The target was an FHA domain-containing protein from the Parcubacteria group.

Target sequence: MEDTRMGPHSADDTVINKCQAYFQLLIFTFGHKEHIANLKTGNNIIGRTDESDIIIRDCQVSKRHCTIQISPCGAFLSDDGSTNGTFVSCEKVGNSPRKLENGDTIHIGQSLLQFITNV

Starting nanobody, numbered sequentially along the chain: DVQLVESGGGLVQPGGSLRLSCAASGRLFRLVAMGWFRQAPGKEREFVVAINSADKTKDAVSLEGRFTISRDNAKNTVYLQINSLRPEDTAVYYCASSFSPNPSLFSREDRYNYWGQGTLVTVSS

Computed backbone of the complex, before any changes:
């Protein structure tokens, strides 16, 4: 239970400090190894191209597909006009942002993004 | 990764019923859509029925509701109930899974990521 954090080096720190909020996506894309992306405070643009903050190598994902906004009020998912839609728990995200809870699964294209947080 | 194994195929009489099973392995079972396809001798593989992780279903209209899918998350298994079997239902039946939850895409074979090896159903004429 003791905090084993190595210090403030964010680039080298893959172990999340339990006393600090973290927000992550566990990403599964068909044909690719699963991986974890960290979410930053503010807007995290998710899309197929390198103009996105989080790049999904999936041809069924739009160039700019959806955005996760991290704030003190929580994590909110918005669809950015995607061709194939953005879904949470099989429910399409509509015109209003959807608040994300730990363990929620986002479906876009042929990819699954599981939202993980300690808050 | 998801591995899929179908079972329950065999020889049945016309008008009979059969239940096929698809056992899935892997931690993503509860998050994916599952579908059944079939391929009769000399024909292209065709969509039968699918179900997503929220239990929304879609079946092929041409099959007149004779094919029903169900899901048992505790056993990581989907089932295909086939009723009123006809000789033209003779085919290899394939279980498949898709990361897409969208029912409008269930009939599209190219949206399915993982496939089983198939189980043969033969309906005597």
């Amino acid at each position: 239970m003791e905090d084993t954090r190595m210090g403030p080096h964010s680039a080298d720190d893959t172990v999340i400090n339990k006393c600090q909020a973290y927000f992550q996506l566990l990403i599964f894309t068909f044909g690719h190894k699963e991986h974890i992306a960290n979410l930053k405070t503010g807007n995290n643009i998710i899309g197929r191209t390198d103009e996105s903050d989080i790049i999904i190598r999936d041809c069924q994902v739009s160039k700019r597909h959806c955005t996760i906004q991290i704030s003190p009020c929580g994590a909110f998912l918005s669809d950015d006009g995607s061709t194939n839609g953005t879904f949470v728990s099989c429910e399409k995200v509509g015109n209003s942002p959807r608040k994300l809870e730990n363990g929620d699964t986002i479906h876009i294209g042929q990819s699954l993004l599981q939202f993980i947080t300690n808050v | 990764d998801v591995q899929l194994v179908e079972s329950g195929g065999g020889l049945v009489q016309p008008g009979g019923s059969l239940r096929l099973s698809c056992a899935a392995s892997g931690r993503l079972f509860r998050l994916v859509a599952m579908g059944w396809f079939r391929q009769a001798p000399g024909k292209e593989r065709e969509f039968v029925v699918a179900i997503n992780s929220a239990d929304k279903t879609k079946d092929a209209v041409s099959l007149e509701g004779r094919f029903t899918i169900s899901r048992d998350n505790a056993k990581n298994t989907v089932y295909l109930q086939i009723n009123s079997l006809r000789p033209e239902d003779t085919a290899v039946y394939y279980c498949a899974s898709s990361f897409s939850p969208n029912p409008s895409l269930f009939s599209r074979e190219d949206r399915y990521n993982y496939w089983g090896q198939g189980t043969l159903v033969t309906v005597s004429s």

All structures and binding outcomes here were computed, and none was measured.

In the first round, N102→D in the binder's CDR3 was expected to raise affinity for the target. The asparagine had rested against F87 in a target loop, and the aspartate did the same. The two are nearly identical in shape, so the negative charge may have mattered, although no new contact accounted for the gain. D102 was carried forward.

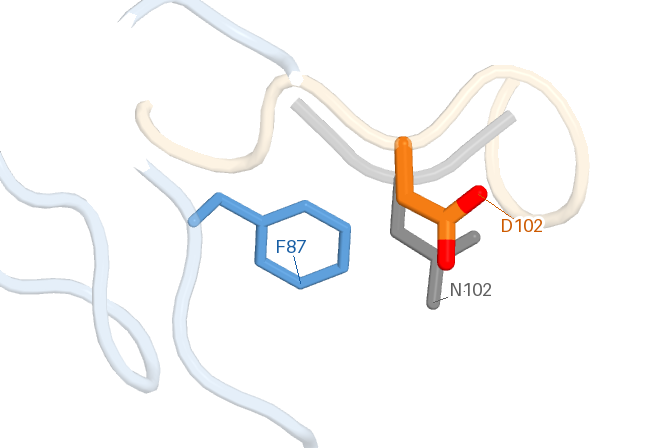
N102→D beside target F87, with the old side chain in gray, the new one in orange and the target's residues in blue. In every panel, a dashed line is a polar contact in that particular model; the text follows the consensus of the predictions, so the two can differ.

The next variant, with L28→I and L31→F in CDR1 and D55→G in CDR2, was predicted to gain affinity. I28 lay against target F28, as the leucine had. F31 kept the backbone hydrogen bond to target H107 and the contact with L112, and also reached T105, suggesting that a broad ring covered these target strands more fully. Position 55 made no lasting contact before or after. The round could not divide the credit, and all three changes were kept.

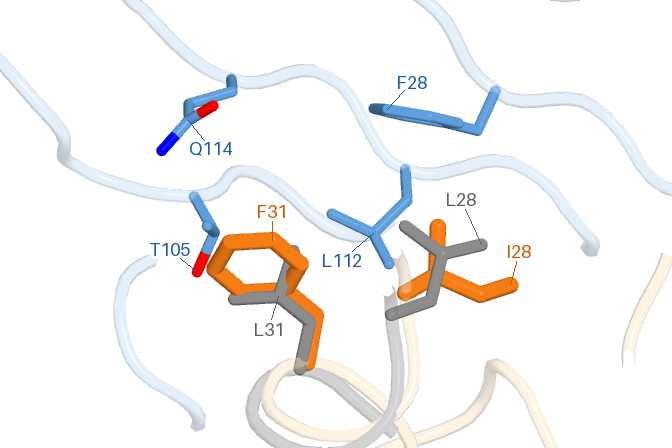
L31→F and L28→I with target F28, T105, L112 and Q114.

Then came A54→G in CDR2, with D102→N and P103→L in CDR3. Relative to the best design so far, predicted affinity was greatly lowered, and no reliable binding arrangement emerged. Glycine removed the methyl group that had met target C90, and asparagine undid the earlier change beside target F87. P103 had made no consistent contact, but its ring may have helped to shape the loop. Any of these could have contributed, and none was retained.

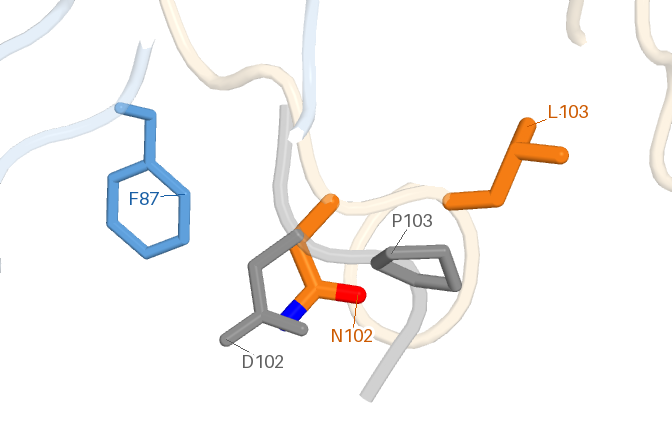
D102→N and P103→L near target F87.

D102→A, made alone, was expected to lower affinity. Alanine still touched target F87, so contact with that ring did not explain the preference. Aspartate had now outperformed both a neutral residue of similar shape and a small nonpolar one, which pointed to some role for its carboxylate, perhaps in the loop's conformation or electrostatics. D102 stayed.

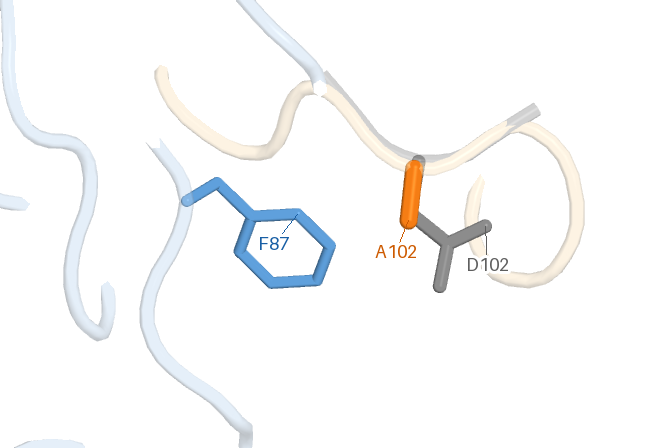
D102→A next to target F87.

The S53→W variant, altered in CDR2, was predicted to lose much of its affinity. The serine had only grazed target C90, and with tryptophan the binder could no longer be placed with confidence. Position 53 lay between binder N52 and A54, which both touched C90, so a bulky indole may have crowded that close approach. Serine was retained.

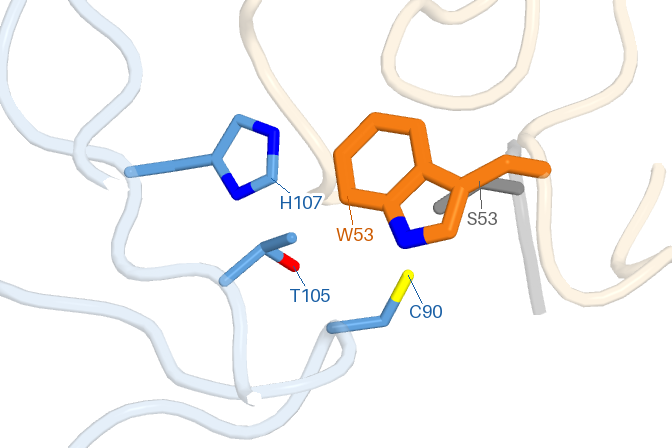
S53→W with target C90, T105 and H107.

The following round combined I28→M in CDR1, N52→D in CDR2 and Y114→F in CDR3. Predicted affinity fell far below that of the best design so far, and the modelled complex became uncertain. The original residues had touched target F28, C90 and F30, respectively. The changes traded a branched side chain for a flexible one, put a charge beside the cysteine and removed a hydroxyl. Each looked modest, but their separate costs were unknown, and the set was discarded.

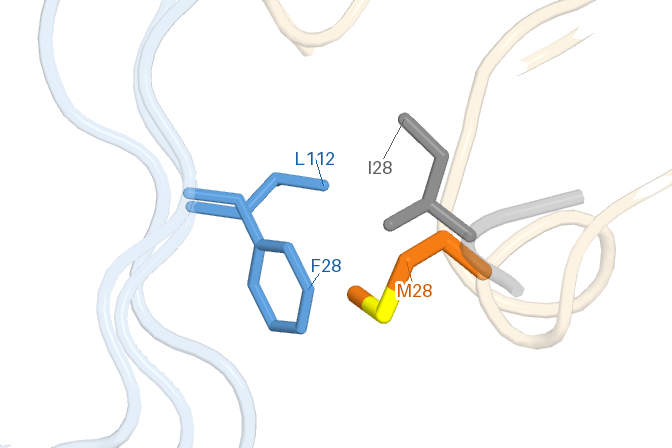
I28→M near target F28 and L112.

F31→W in CDR1, together with F99→L and P101→E in CDR3, was expected to lower affinity sharply. No dependable structure of the complex resulted. F31 had covered target T105 and L112, F99 had lain against target F30, Q110 and L112, and P101 had nestled among target F87, C90 and H107. A larger ring, a lost ring and a charge on a largely nonpolar patch were all plausible liabilities. The best design so far was unchanged.

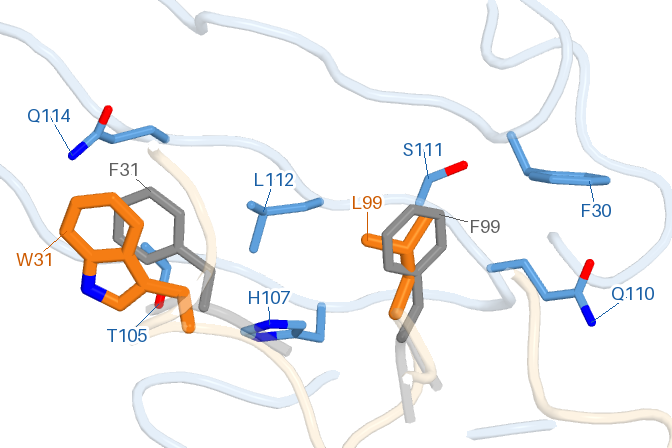
F99→L and F31→W with target F30, T105, H107, Q110, S111, L112 and Q114.

The F31→L variant, which restored the starting residue, was predicted to lose affinity. Leucine preserved the backbone hydrogen bond to target H107 and still met L112, but it no longer reached T105. Binder F99 picked up a contact with target T29, which did not make up the difference. This single change showed that phenylalanine was favored over leucine in its own right, probably for its wider coverage of the strands. F31 remained.

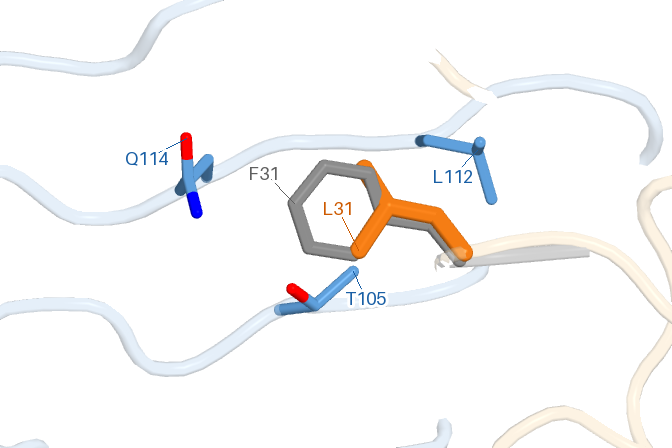
F31→L with target T105, L112 and Q114.

Next came R27→Q and I28→E in CDR1, with R111→M in CDR3. Predicted affinity was lowered by a wide margin, leaving no trustworthy placement of the binder. R27 had formed a salt bridge with target E34, which neutral glutamine could not reproduce. Glutamate at 28 put a negative charge where isoleucine had met target F28, while R111 had only brushed target Q60 and N84. The CDR1 changes offered the readier explanation, but neither was tested alone. All three were dropped.

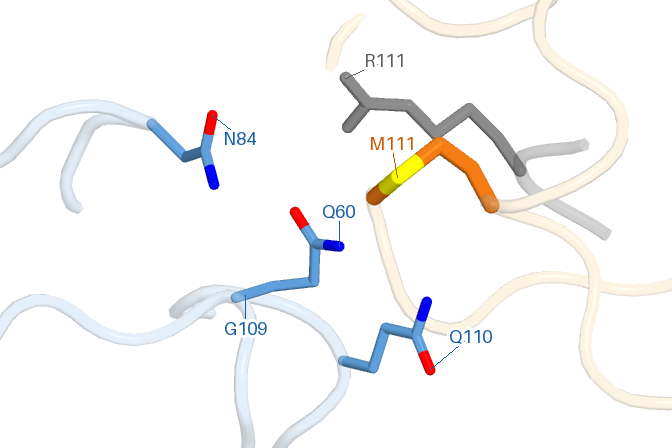
R111→M near target Q60, N84, G109 and Q110.

R30→N in CDR1, with F99→Y and N113→Q in CDR3, was expected to raise affinity. Y99 kept the phenylalanine's contacts with target F30, Q110 and L112 and added S111. Q113 still lay against target F30 and now made a hydrogen bond to Q110, plausibly because its extra methylene lengthened the amide's reach. Binder position 30 had no persistent contact in either form. Both CDR3 changes seemed to suit a patch that mixed nonpolar and polar groups, though the gain belonged to the set. All three were carried forward.

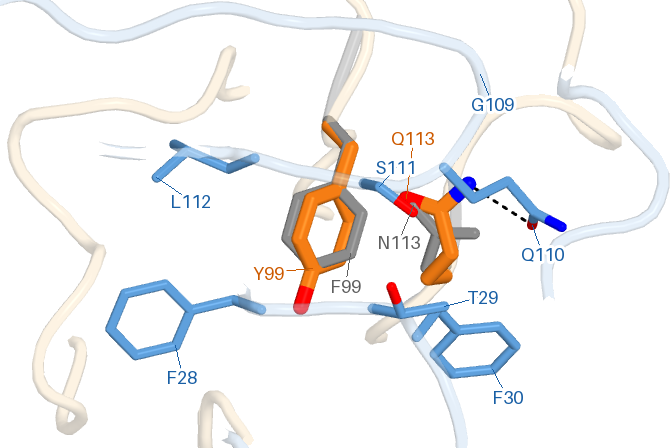
F99→Y and N113→Q with target F28, T29, F30, Q110, S111 and L112.

The I28→P variant was predicted to suffer a large loss of affinity. Proline still touched target F28, so the cause was not evident from the contacts. It restricts the backbone and lacks an amide hydrogen, and it may have strained CDR1, which also presented R27 and F31 to the target. Isoleucine was kept.

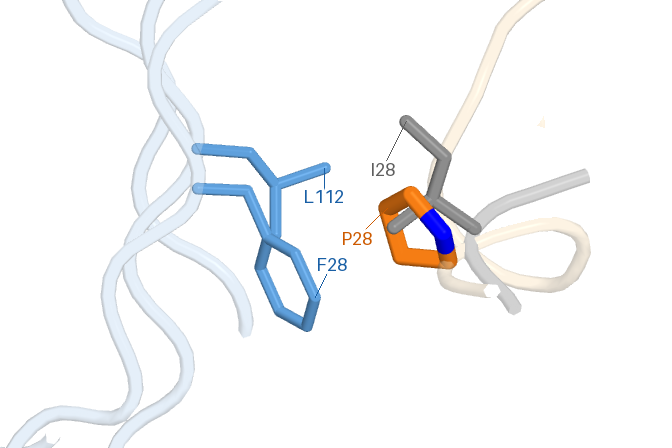
I28→P beside target F28 and L112.

Another round made Y99→I, P101→V and Q113→H, all in CDR3. Against the best design so far, predicted affinity was much reduced. I99 touched the same target residues as the tyrosine, and H113 kept the contact with target F30 and the hydrogen bond to Q110 while also leaning against Q110. V101 still met target C90 and H107 but lost F87. That loss, a looser loop without proline or a poorer fit without the tyrosine ring could each have contributed. Keeping most of the same partners was evidently not enough, and the changes were set aside.

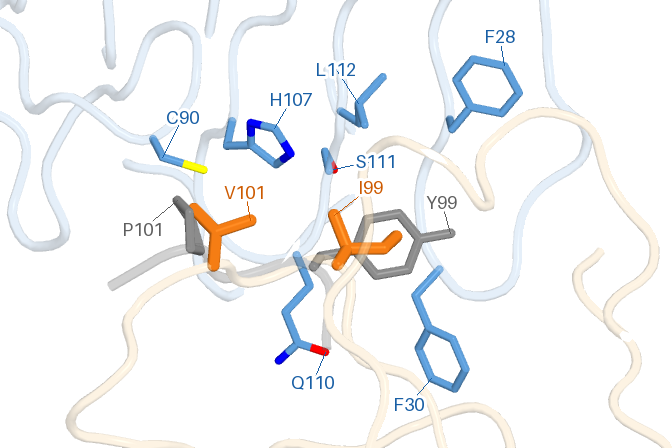
Y99→I and P101→V with target F28, F30, C90, H107, Q110, S111 and L112.

F31→L in CDR1, S53→G in CDR2 and P101→T in CDR3 were together expected to weaken binding severely, and they yielded no convincing complex. Leucine at 31 had already proved less favorable alone, when it gave up target T105. Glycine may have loosened CDR2 near target C90, and threonine placed a hydroxyl where proline had fitted against target F87, C90 and H107. The costs may have compounded, and none of the changes was adopted.

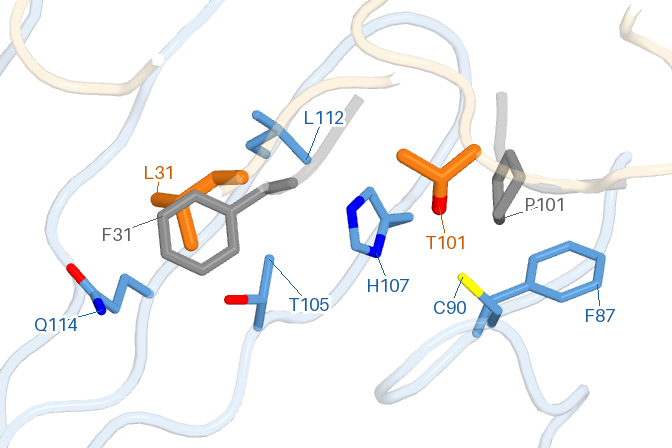
F31→L and P101→T with target F87, C90, T105, H107, L112 and Q114.

A variant bearing F31→M in CDR1, N52→V in CDR2 and Q113→F in CDR3 was predicted to lose a great deal of affinity. Its position on the target was left unresolved. Methionine replaced the flat ring over target T105 and L112, valine put a branched group near target C90, and phenylalanine could not supply the glutamine's side-chain hydrogen bonding beside target Q110. Nonpolar side chains were thus no general remedy, although no single culprit could be named. The earlier residues stayed.

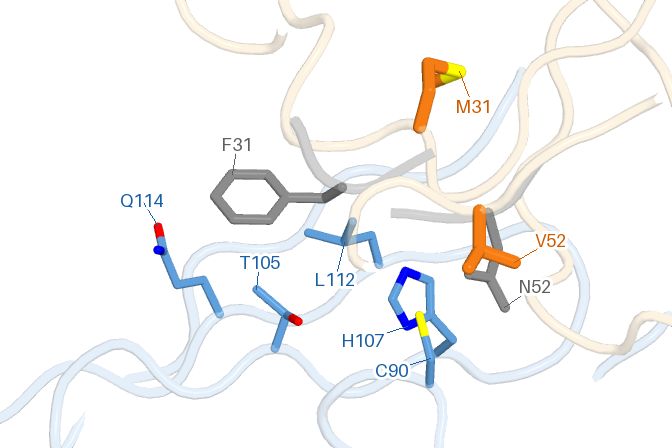
F31→M and N52→V, with the variant laid onto the earlier design's pose, near target C90, T105, H107, L112 and Q114.

S53→R in CDR2 was then joined with D102→S and R111→K in CDR3. Predicted affinity dropped far below that of the best design so far, again without a credible binding arrangement. Arginine, like tryptophan before it, may have been too large beside target C90. Serine removed the carboxylate favored next to target F87, while lysine kept the positive charge at a position only lightly engaged with target Q60 and N84. The effects could not be separated, and the variant was not kept.

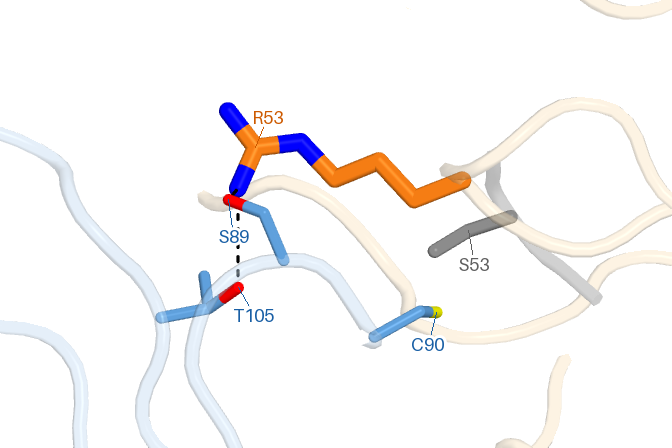
S53→R near target S89, C90 and T105.

The best design overall carried L28→I, R30→N, L31→F, D55→G, F99→Y, N102→D and N113→Q. It was predicted to bind far better than the starting nanobody, with moderate confidence in the modelled interface.

Final sequence: DVQLVESGGGLVQPGGSLRLSCAASGRIFNFVAMGWFRQAPGKEREFVVAINSAGKTKDAVSLEGRFTISRDNAKNTVYLQINSLRPEDTAVYYCASSYSPDPSLFSREDRYQYWGQGTLVTVSS

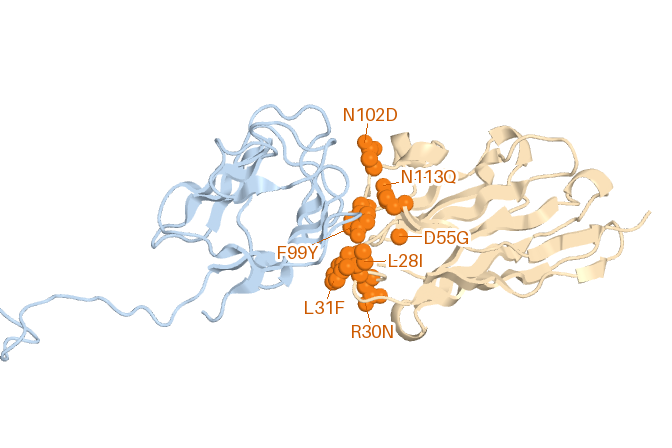
The final complex, with the target in pale blue, the binder in pale orange and the side chains that differ from the start as orange spheres.

The predictions favored a binder that covered the target's exposed nonpolar side chains and met the polar groups among them. In CDR1, that meant phenylalanine at 31 over target T105 and L112, with its backbone bonded to H107, isoleucine at 28 against target F28, and arginine at 27 paired with target E34. In CDR2, the compact N52, S53 and A54 bordered target C90. In CDR3, the preferred design had an aromatic Y99 across target F30 and Q110 to L112, proline at 101 among target F87, C90 and H107, and an acidic D102 beside target F87. Binder Q113 offered an amide to target Q110 and joined binder Y114 against target F30.

Single changes argued most directly against proline at binder position 28, leucine in place of F31, tryptophan at 53, and asparagine or alanine in place of D102. Every variant that replaced P101, N52 or R27, or removed the ring at 99, also fared much worse in the predictions, but always alongside other changes, so those preferences were less certain.